The target was a cytochrome c domain-containing protein from Planctomycetota.

Target sequence: MRSKAIVSFLFSGSLFCLSFSNIFADEVDTDAIYAEKCALCHGEDGKGTPTGINFGVKNFTDQDWLKSRTVDDFTNSITNGNPDNPNYLPFGDILSEEEIAAMANYVMGRFKQ

Starting minibinder sequence: SLRLLLQLLLSLLSSGKMTKSEMQSLHQDFQKEIKKRKKDDGDDDSDRRAEKFFSFMYEDFMKNN

Computed backbone of the complex, before any changes:
């Protein structure tokens, strides 16, 4: 009991120190990336603009679909495109790996309930 | 490069300040870069998707402006 509590306390402390690194991660402005590169087709509400709907984009607020996805699924689709939609632009050469990972988490965090 | 042309396209479209002349210039540069990449590396799925995307955005922009 004591050793597990000590490890838990130290782990919480280490996690808090790792939060300092997350302060520097604020340099990836996911809101700006979404507005500039994604919202044109997906919309600020994630439901799809008329242009995006014509492209066949998915509705990010569809919880059945969204809950079937993982962060890795979004990372792959953003990087390489979506094999089920040949119109989907791959961002692997437009965004860095760090930016793509941040955007995958952003979509999951913003629209998943 | 192709990536810079795509980044510029998306930035200008999202700003709402793109002119027809800018779109036509980007279209010409994009086609030249795609032709170069096909010659150097052959067909690539990523390049085909970018080409389809640019063609759609070009046509949509020209119809509405």
């Amino acid at each position: 009991m004591r050793s597990k509590a000590i490890v838990s306390f130290l782990f919480s402390g280490s996690l808090f120190c790792l939060s300092f690194s997350n302060i520097f991660a604020d340099e990836v402005d996911t809101d700006a990336i979404y507005a500039e590169k994604c919202a044109l087709c997906h919309g600020e509400d994630g439901k799809g603009t008329p242009t995006g709907i014509n492209f066949g984009v998915k509705n990010f607020t569809d919880q059945d679909w969204l809950k079937s996805r993982t962060v890795d699924d979004f990372t792959n689709s953003i990087t390489n495109g979506n094999p089920d939609n040949p119109n989907y632009l791959p961002f692997g050469d437009i965004l860095s790996e760090e930016e793509i990972a941040a955007m995958a988490n952003y979509v999951m965090g913003r629209f998943k309930q | 490069s192709l990536r810079l042309l795509l980044q510029l396209l998306l930035s200008l479209l999202s700003s709402g300040k793109m002119t027809k002349s800018e779109m036509q210039s980007l279209h010409q540069d994009f086609q030249k870069e795609i032709k170069k990449r096909k010659k150097d590396d052959g067909d690539d799925d990523s390049d085909r998707r970018a080409e389809k995307f640019f063609s759609f955005m070009y046509e949509d922009f020209m119809k509405n402006n």

All structures and binding outcomes were computed, and none was tested by experiment.

## Candidate 1

For the R49L/A50G/F53M variant, predicted affinity fell relative to the starting design. The changes removed a charge, a methyl group and an aromatic ring from binder helix 3. Glycine may have weakened the helix, but neither design could be placed reliably on the target, so contacts offered no explanation.

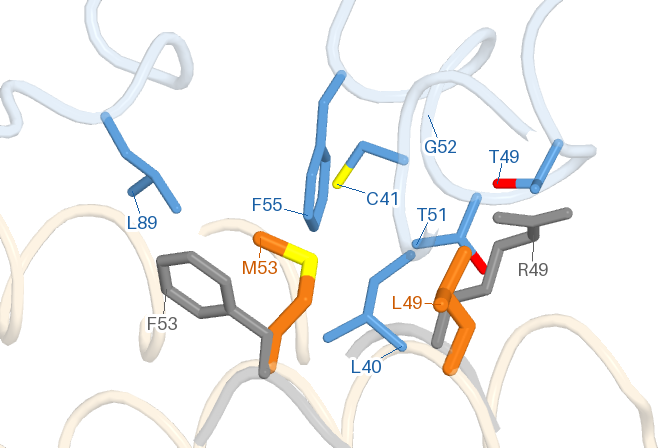
R49L and F53M near target L40, T51, F55 and L89, with the old binder overlaid on the new pose, old side chains in gray, new ones in orange and target residues in blue. Throughout, dashed lines are the polar contacts of just the one model drawn; the discussion ignores those that don't recur across predictions.

## Candidate 2

Under R49V and D60N, modelled binding was worse. Both changes removed charges from helix 3, and valine generally suits helices poorly. The binder's position remained uncertain.

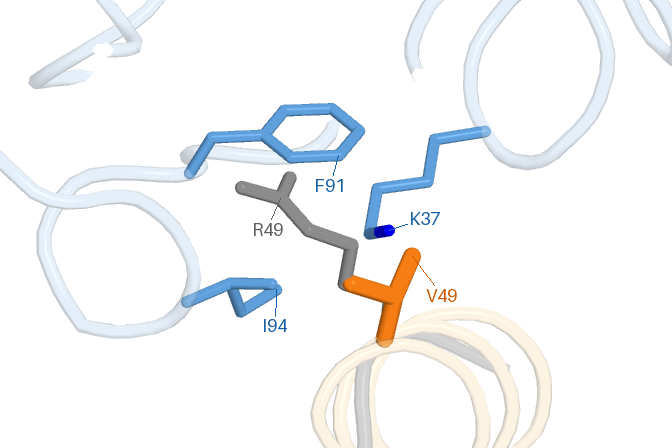
R49V near target K37, F91 and I94, with the old binder overlaid on the new pose.

## Candidate 3

In the L6V/R49L variant, predicted recognition of the target was poorer than in the starting design. Shortening a helix 1 side chain and making position 49 hydrophobic yielded no dependable interface to interpret.

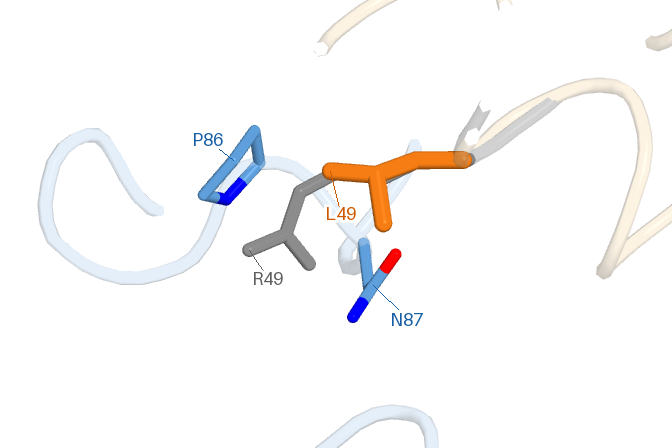
R49L near target P86 and N87, with the old binder superimposed on the new pose.

## Candidate 4

With Q7L, R49L and F53Y, computed affinity dropped. Helix 1 lost an amide, helix 3 lost a charge and gained a hydroxyl, and the binding mode stayed unresolved. Every candidate so far had replaced binder R49, suggesting that the arginine was useful, although it was never changed alone.

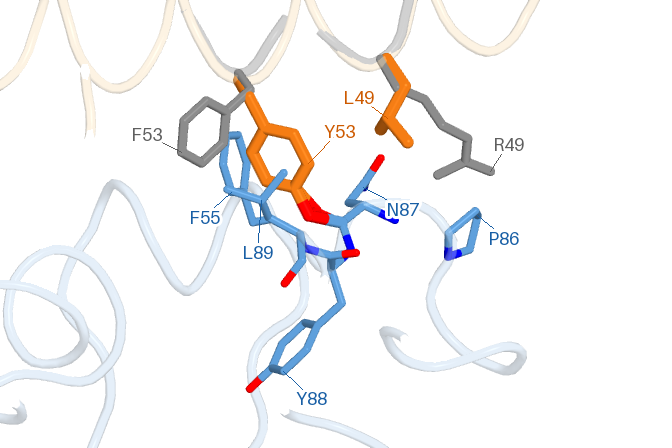
R49L and F53Y near target F55 and P86 to L89, with the old binder overlaid on the new pose.

## Candidate 5

Under D44S, S46W and F56Q, predicted binding was essentially unaffected. A binder loop lost an acid, while helix 3 gained one aromatic side chain and lost another. No reliable placement emerged, and the starting design was retained.

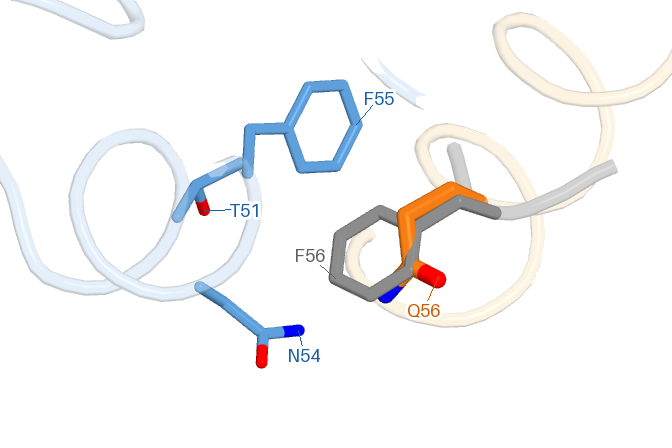
F56Q beside target T51, N54 and F55.

## Candidate 6

In the S14K/F56I variant, modelled recognition was poorer than at the start. Helix 1 gained a positive charge and helix 3 exchanged a ring for a branched side chain. Without a settled binding mode, the cause was unclear.

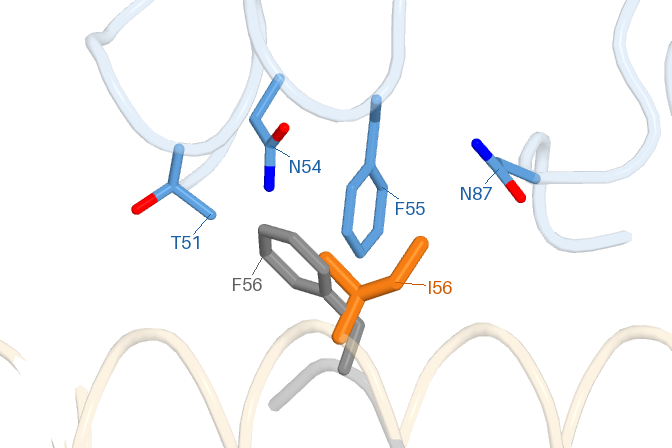
F56I with target T51, N54, F55 and N87.

## Candidate 7

For the L10F/S46W variant, predicted affinity rose, and the binder took up a well-defined position for the first time. Binder F10, in helix 1, lay against target K37, L40, L89 and F91. Binder W46, in helix 3, contacted target P90, D93 and I94 and hydrogen-bonded to the P90 backbone. The two aromatic groups plausibly anchored their helices on this largely nonpolar surface, though their contributions were not separated. Both changes were carried forward.

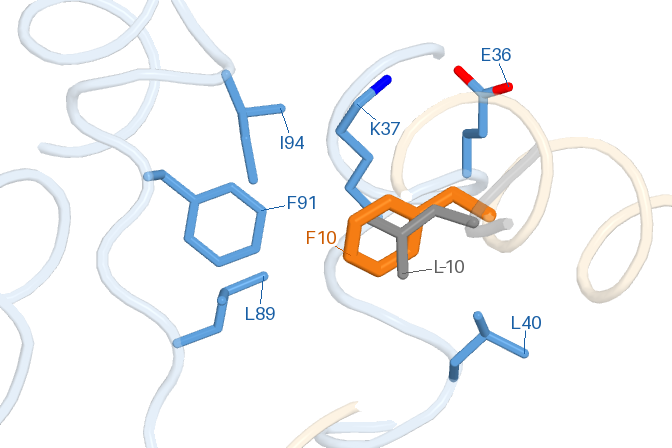
L10F among target E36, K37, L40, L89, F91 and I94.

## Candidate 8

Under Q7S and W46F, computed binding was about the same, and neither change was kept. Binder S7 lost the glutamine's marginal contact with target I94. Binder F46 still rested on target P90, D93 and I94 but lacked the hydrogen bond, suggesting that aromatic packing mattered more than that bond.

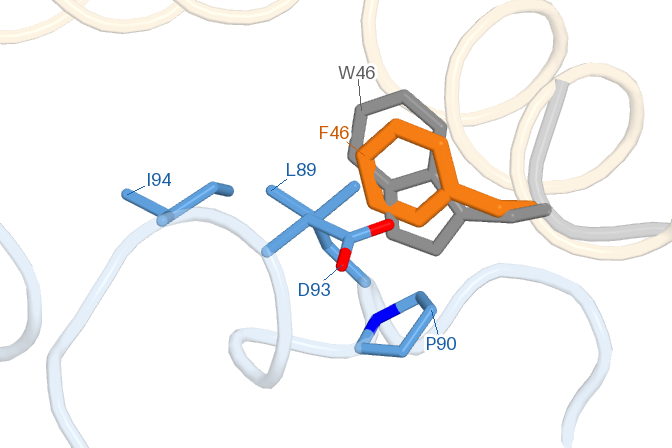
W46F beside target L89, P90, D93 and I94.

## Candidate 9

In the L6Y/W46V variant, predicted recognition was poorer than in the best design so far, and the binder's placement became uncertain. Binder L6 had rested on target L89, and W46 on the patch around target P90. Valine may have been too small to cover that patch, or tyrosine too bulky at position 6.

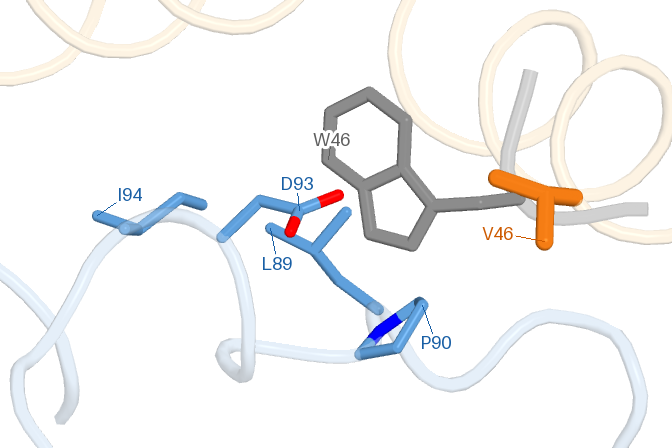
W46V with target L89, P90, D93 and I94.

## Candidate 10

With L13I, A50S and F56Y, modelled affinity fell and no reliable interface remained. Previously, binder L13 had contacted target L40, binder A50 had grazed target L89, and binder F56 had lain against target N54 and F55. Altered branching or the added hydroxyls may have disturbed this mostly nonpolar packing.

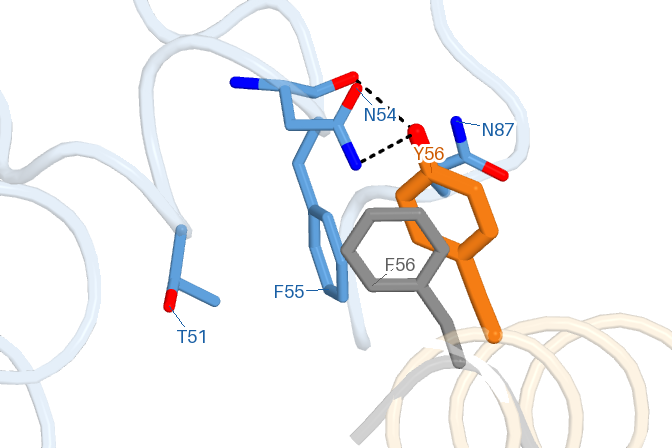
F56Y near target T51, N54, F55 and N87.

## Candidate 11

Under W46K and F53Y, predicted binding was worse, and the binding mode was again undefined. Lysine replaced the ring that had covered target P90, while tyrosine added a hydroxyl where binder F53 had met target F55 and L89. Greater polarity probably suited these hydrophobic surfaces poorly.

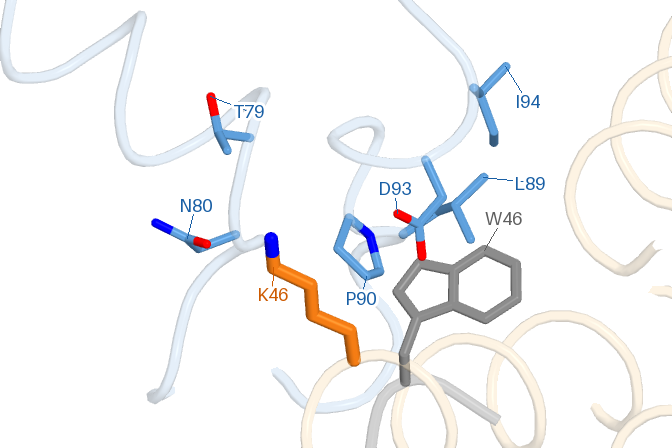
W46K near target T79, N80, L89, P90, D93 and I94.

## Candidate 12

In the K52H/F56A variant, computed recognition was greatly improved over the best design so far. Binder K52 had only brushed target P86 and N87, whereas H52 packed against both and hydrogen-bonded to N87. Binder A56 kept the contact with target F55 but not N54. Binder F53 and M57 also lost contact with target F55 and T51, respectively. The compact, polar histidine may have fitted the target loop better, and alanine may have relieved crowding. Both changes were kept.

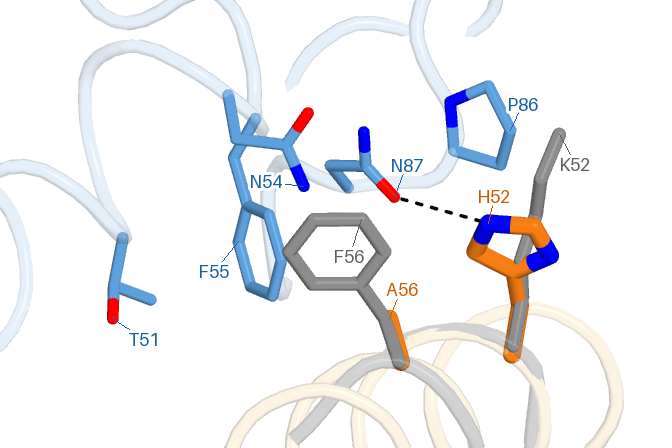
F56A and K52H with target T51, N54, F55, P86 and N87.

## Candidate 13

For the L6N/A56L/D60E variant, predicted affinity fell sharply. Binder position 6 switched from target L89 to I94, and binder L56 reached target N87 as well as F55. Binder E60 preserved the aspartate's packing and hydrogen bond with target T51. Target L40 lost binder F10 and gained binder M57. A polar asparagine on a hydrophobic surface, or a shift forced by the larger residue at 56, could have accounted for the loss.

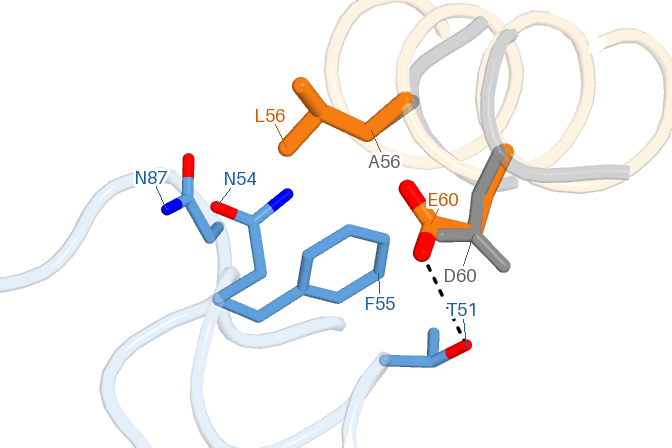
D60E and A56L near target T51, N54, F55 and N87.

## Candidate 14

Under L6I and S11K, modelled binding was better. Binder S11 had scarcely reached target E36, but K11 formed a salt bridge with it. Binder position 6 moved from target L89 to I94, as in candidate 13, but this time stayed hydrophobic. Binder D60 also gained contact with target F55. Charge pairing and nonpolar packing may each have helped, and both changes were adopted.

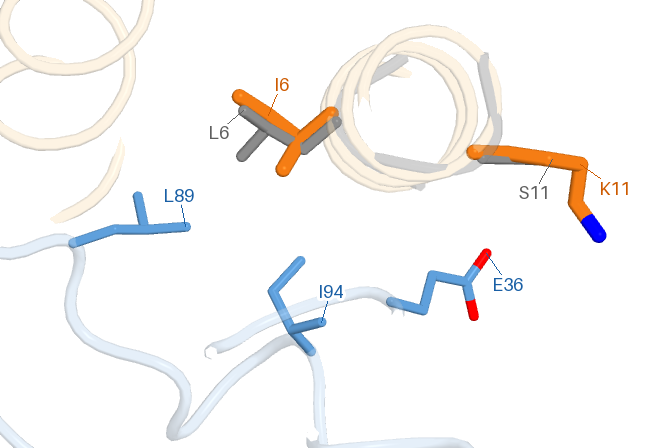
L6I and S11K with target E36, L89 and I94.

## Candidate 15

In the Q7L/G42E/K63A variant, predicted recognition improved over the best design so far, and all three changes were carried forward. Binder Q7 had by now packed against target I94, whereas L7 only grazed target K37 and I94. Binder positions 42, in a loop, and 63, in helix 3, made no persistent target contact before or after. Binder D44 came near the similarly charged target D93. These contacts did not explain the gain, which may have reflected the binder's own stability.

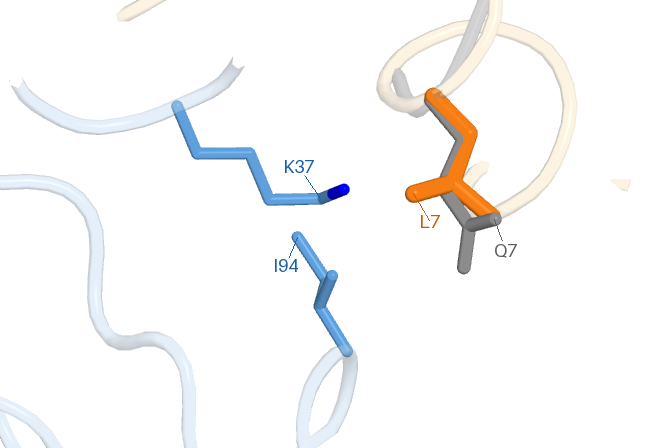
Q7L beside target K37 and I94.

## Candidate 16

With R3M and A56L, computed affinity declined. Binder R3, in helix 1, had contacted target D93 and hydrogen-bonded to its backbone; M3 touched target D93 and I94 without that bond. Binder L56 again extended beyond target F55 to N87. Binder W46 lost target D93 and binder H52 lost target P86, although the close approach of like charges also disappeared. Either the missing bond or the added bulk may have loosened the fit.

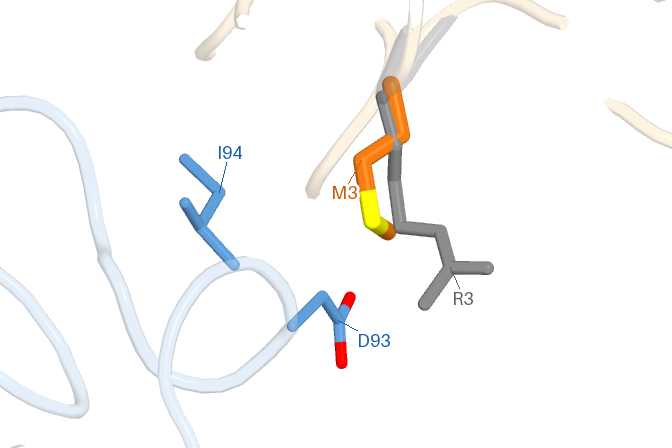
R3M beside target D93 and I94.

## Candidate 17

Under K11N and W46K, predicted binding was far worse. Binder N11 lost the salt bridge to target E36. Binder W46 had covered target L89, P90, D93 and I94, but K46 touched only P90 and made no hydrogen bond. Binder R3 also lost its packing against target D93, while binder F53 regained target F55. Removing a charge pair and an aromatic anchor together probably explained the size of the drop.

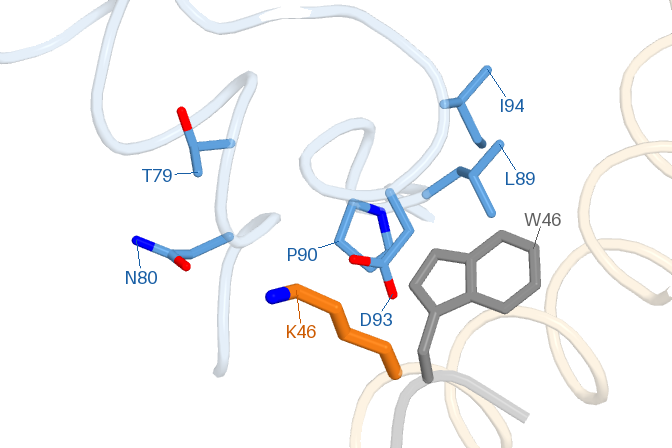
W46K with target T79, N80, L89, P90, D93 and I94.

## Final design and target preferences

Candidate 15 was the best design overall, with a confidently modelled interface and far better predicted binding than the start. It carried L6I, Q7L, L10F, S11K, G42E, S46W, K52H, F56A and K63A.

Final sequence: SLRLLILLLFKLLSSGKMTKSEMQSLHQDFQKEIKKRKKDDEDDDWDRRAEHFFSAMYEDFMANN

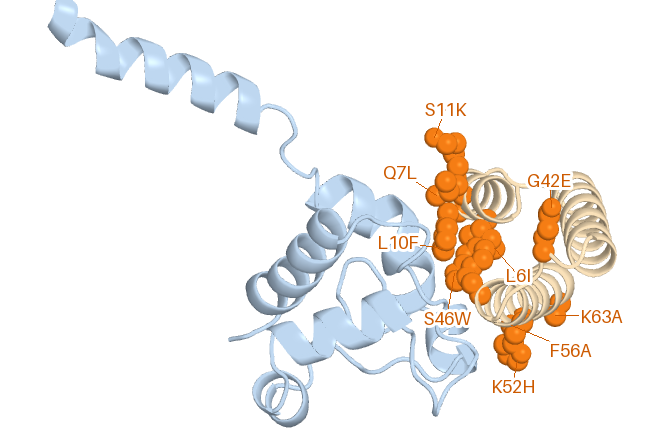
The final complex, with the target in pale blue, the binder in pale orange and side chains that differ from the start as orange spheres.

The predictions favored two aromatic anchors on the binder: F10 against target K37, L40, L89 and F91, and tryptophan or phenylalanine at position 46 over target P90, D93 and I94. Hydrophobic binder residues I6, L13, F53 and M57 extended this packing to target I94, L40, L89 and F55, respectively, and a small alanine at position 56 also met target F55.

Around this core, the favored design paired binder K11 with target E36 and binder H52 with target P86 and N87. Binder R3 and R49 hydrogen-bonded to the target backbone at D93 and Y88, respectively, and binder D60 hydrogen-bonded to target T51.

Because changes always came in groups, preferences at single positions remained inferences. Within that limit, the predictions disfavored valine or lysine at binder position 46, tyrosine or asparagine at 6, leucine in place of alanine at 56, and replacement of binder R3, K11, R49 or F53.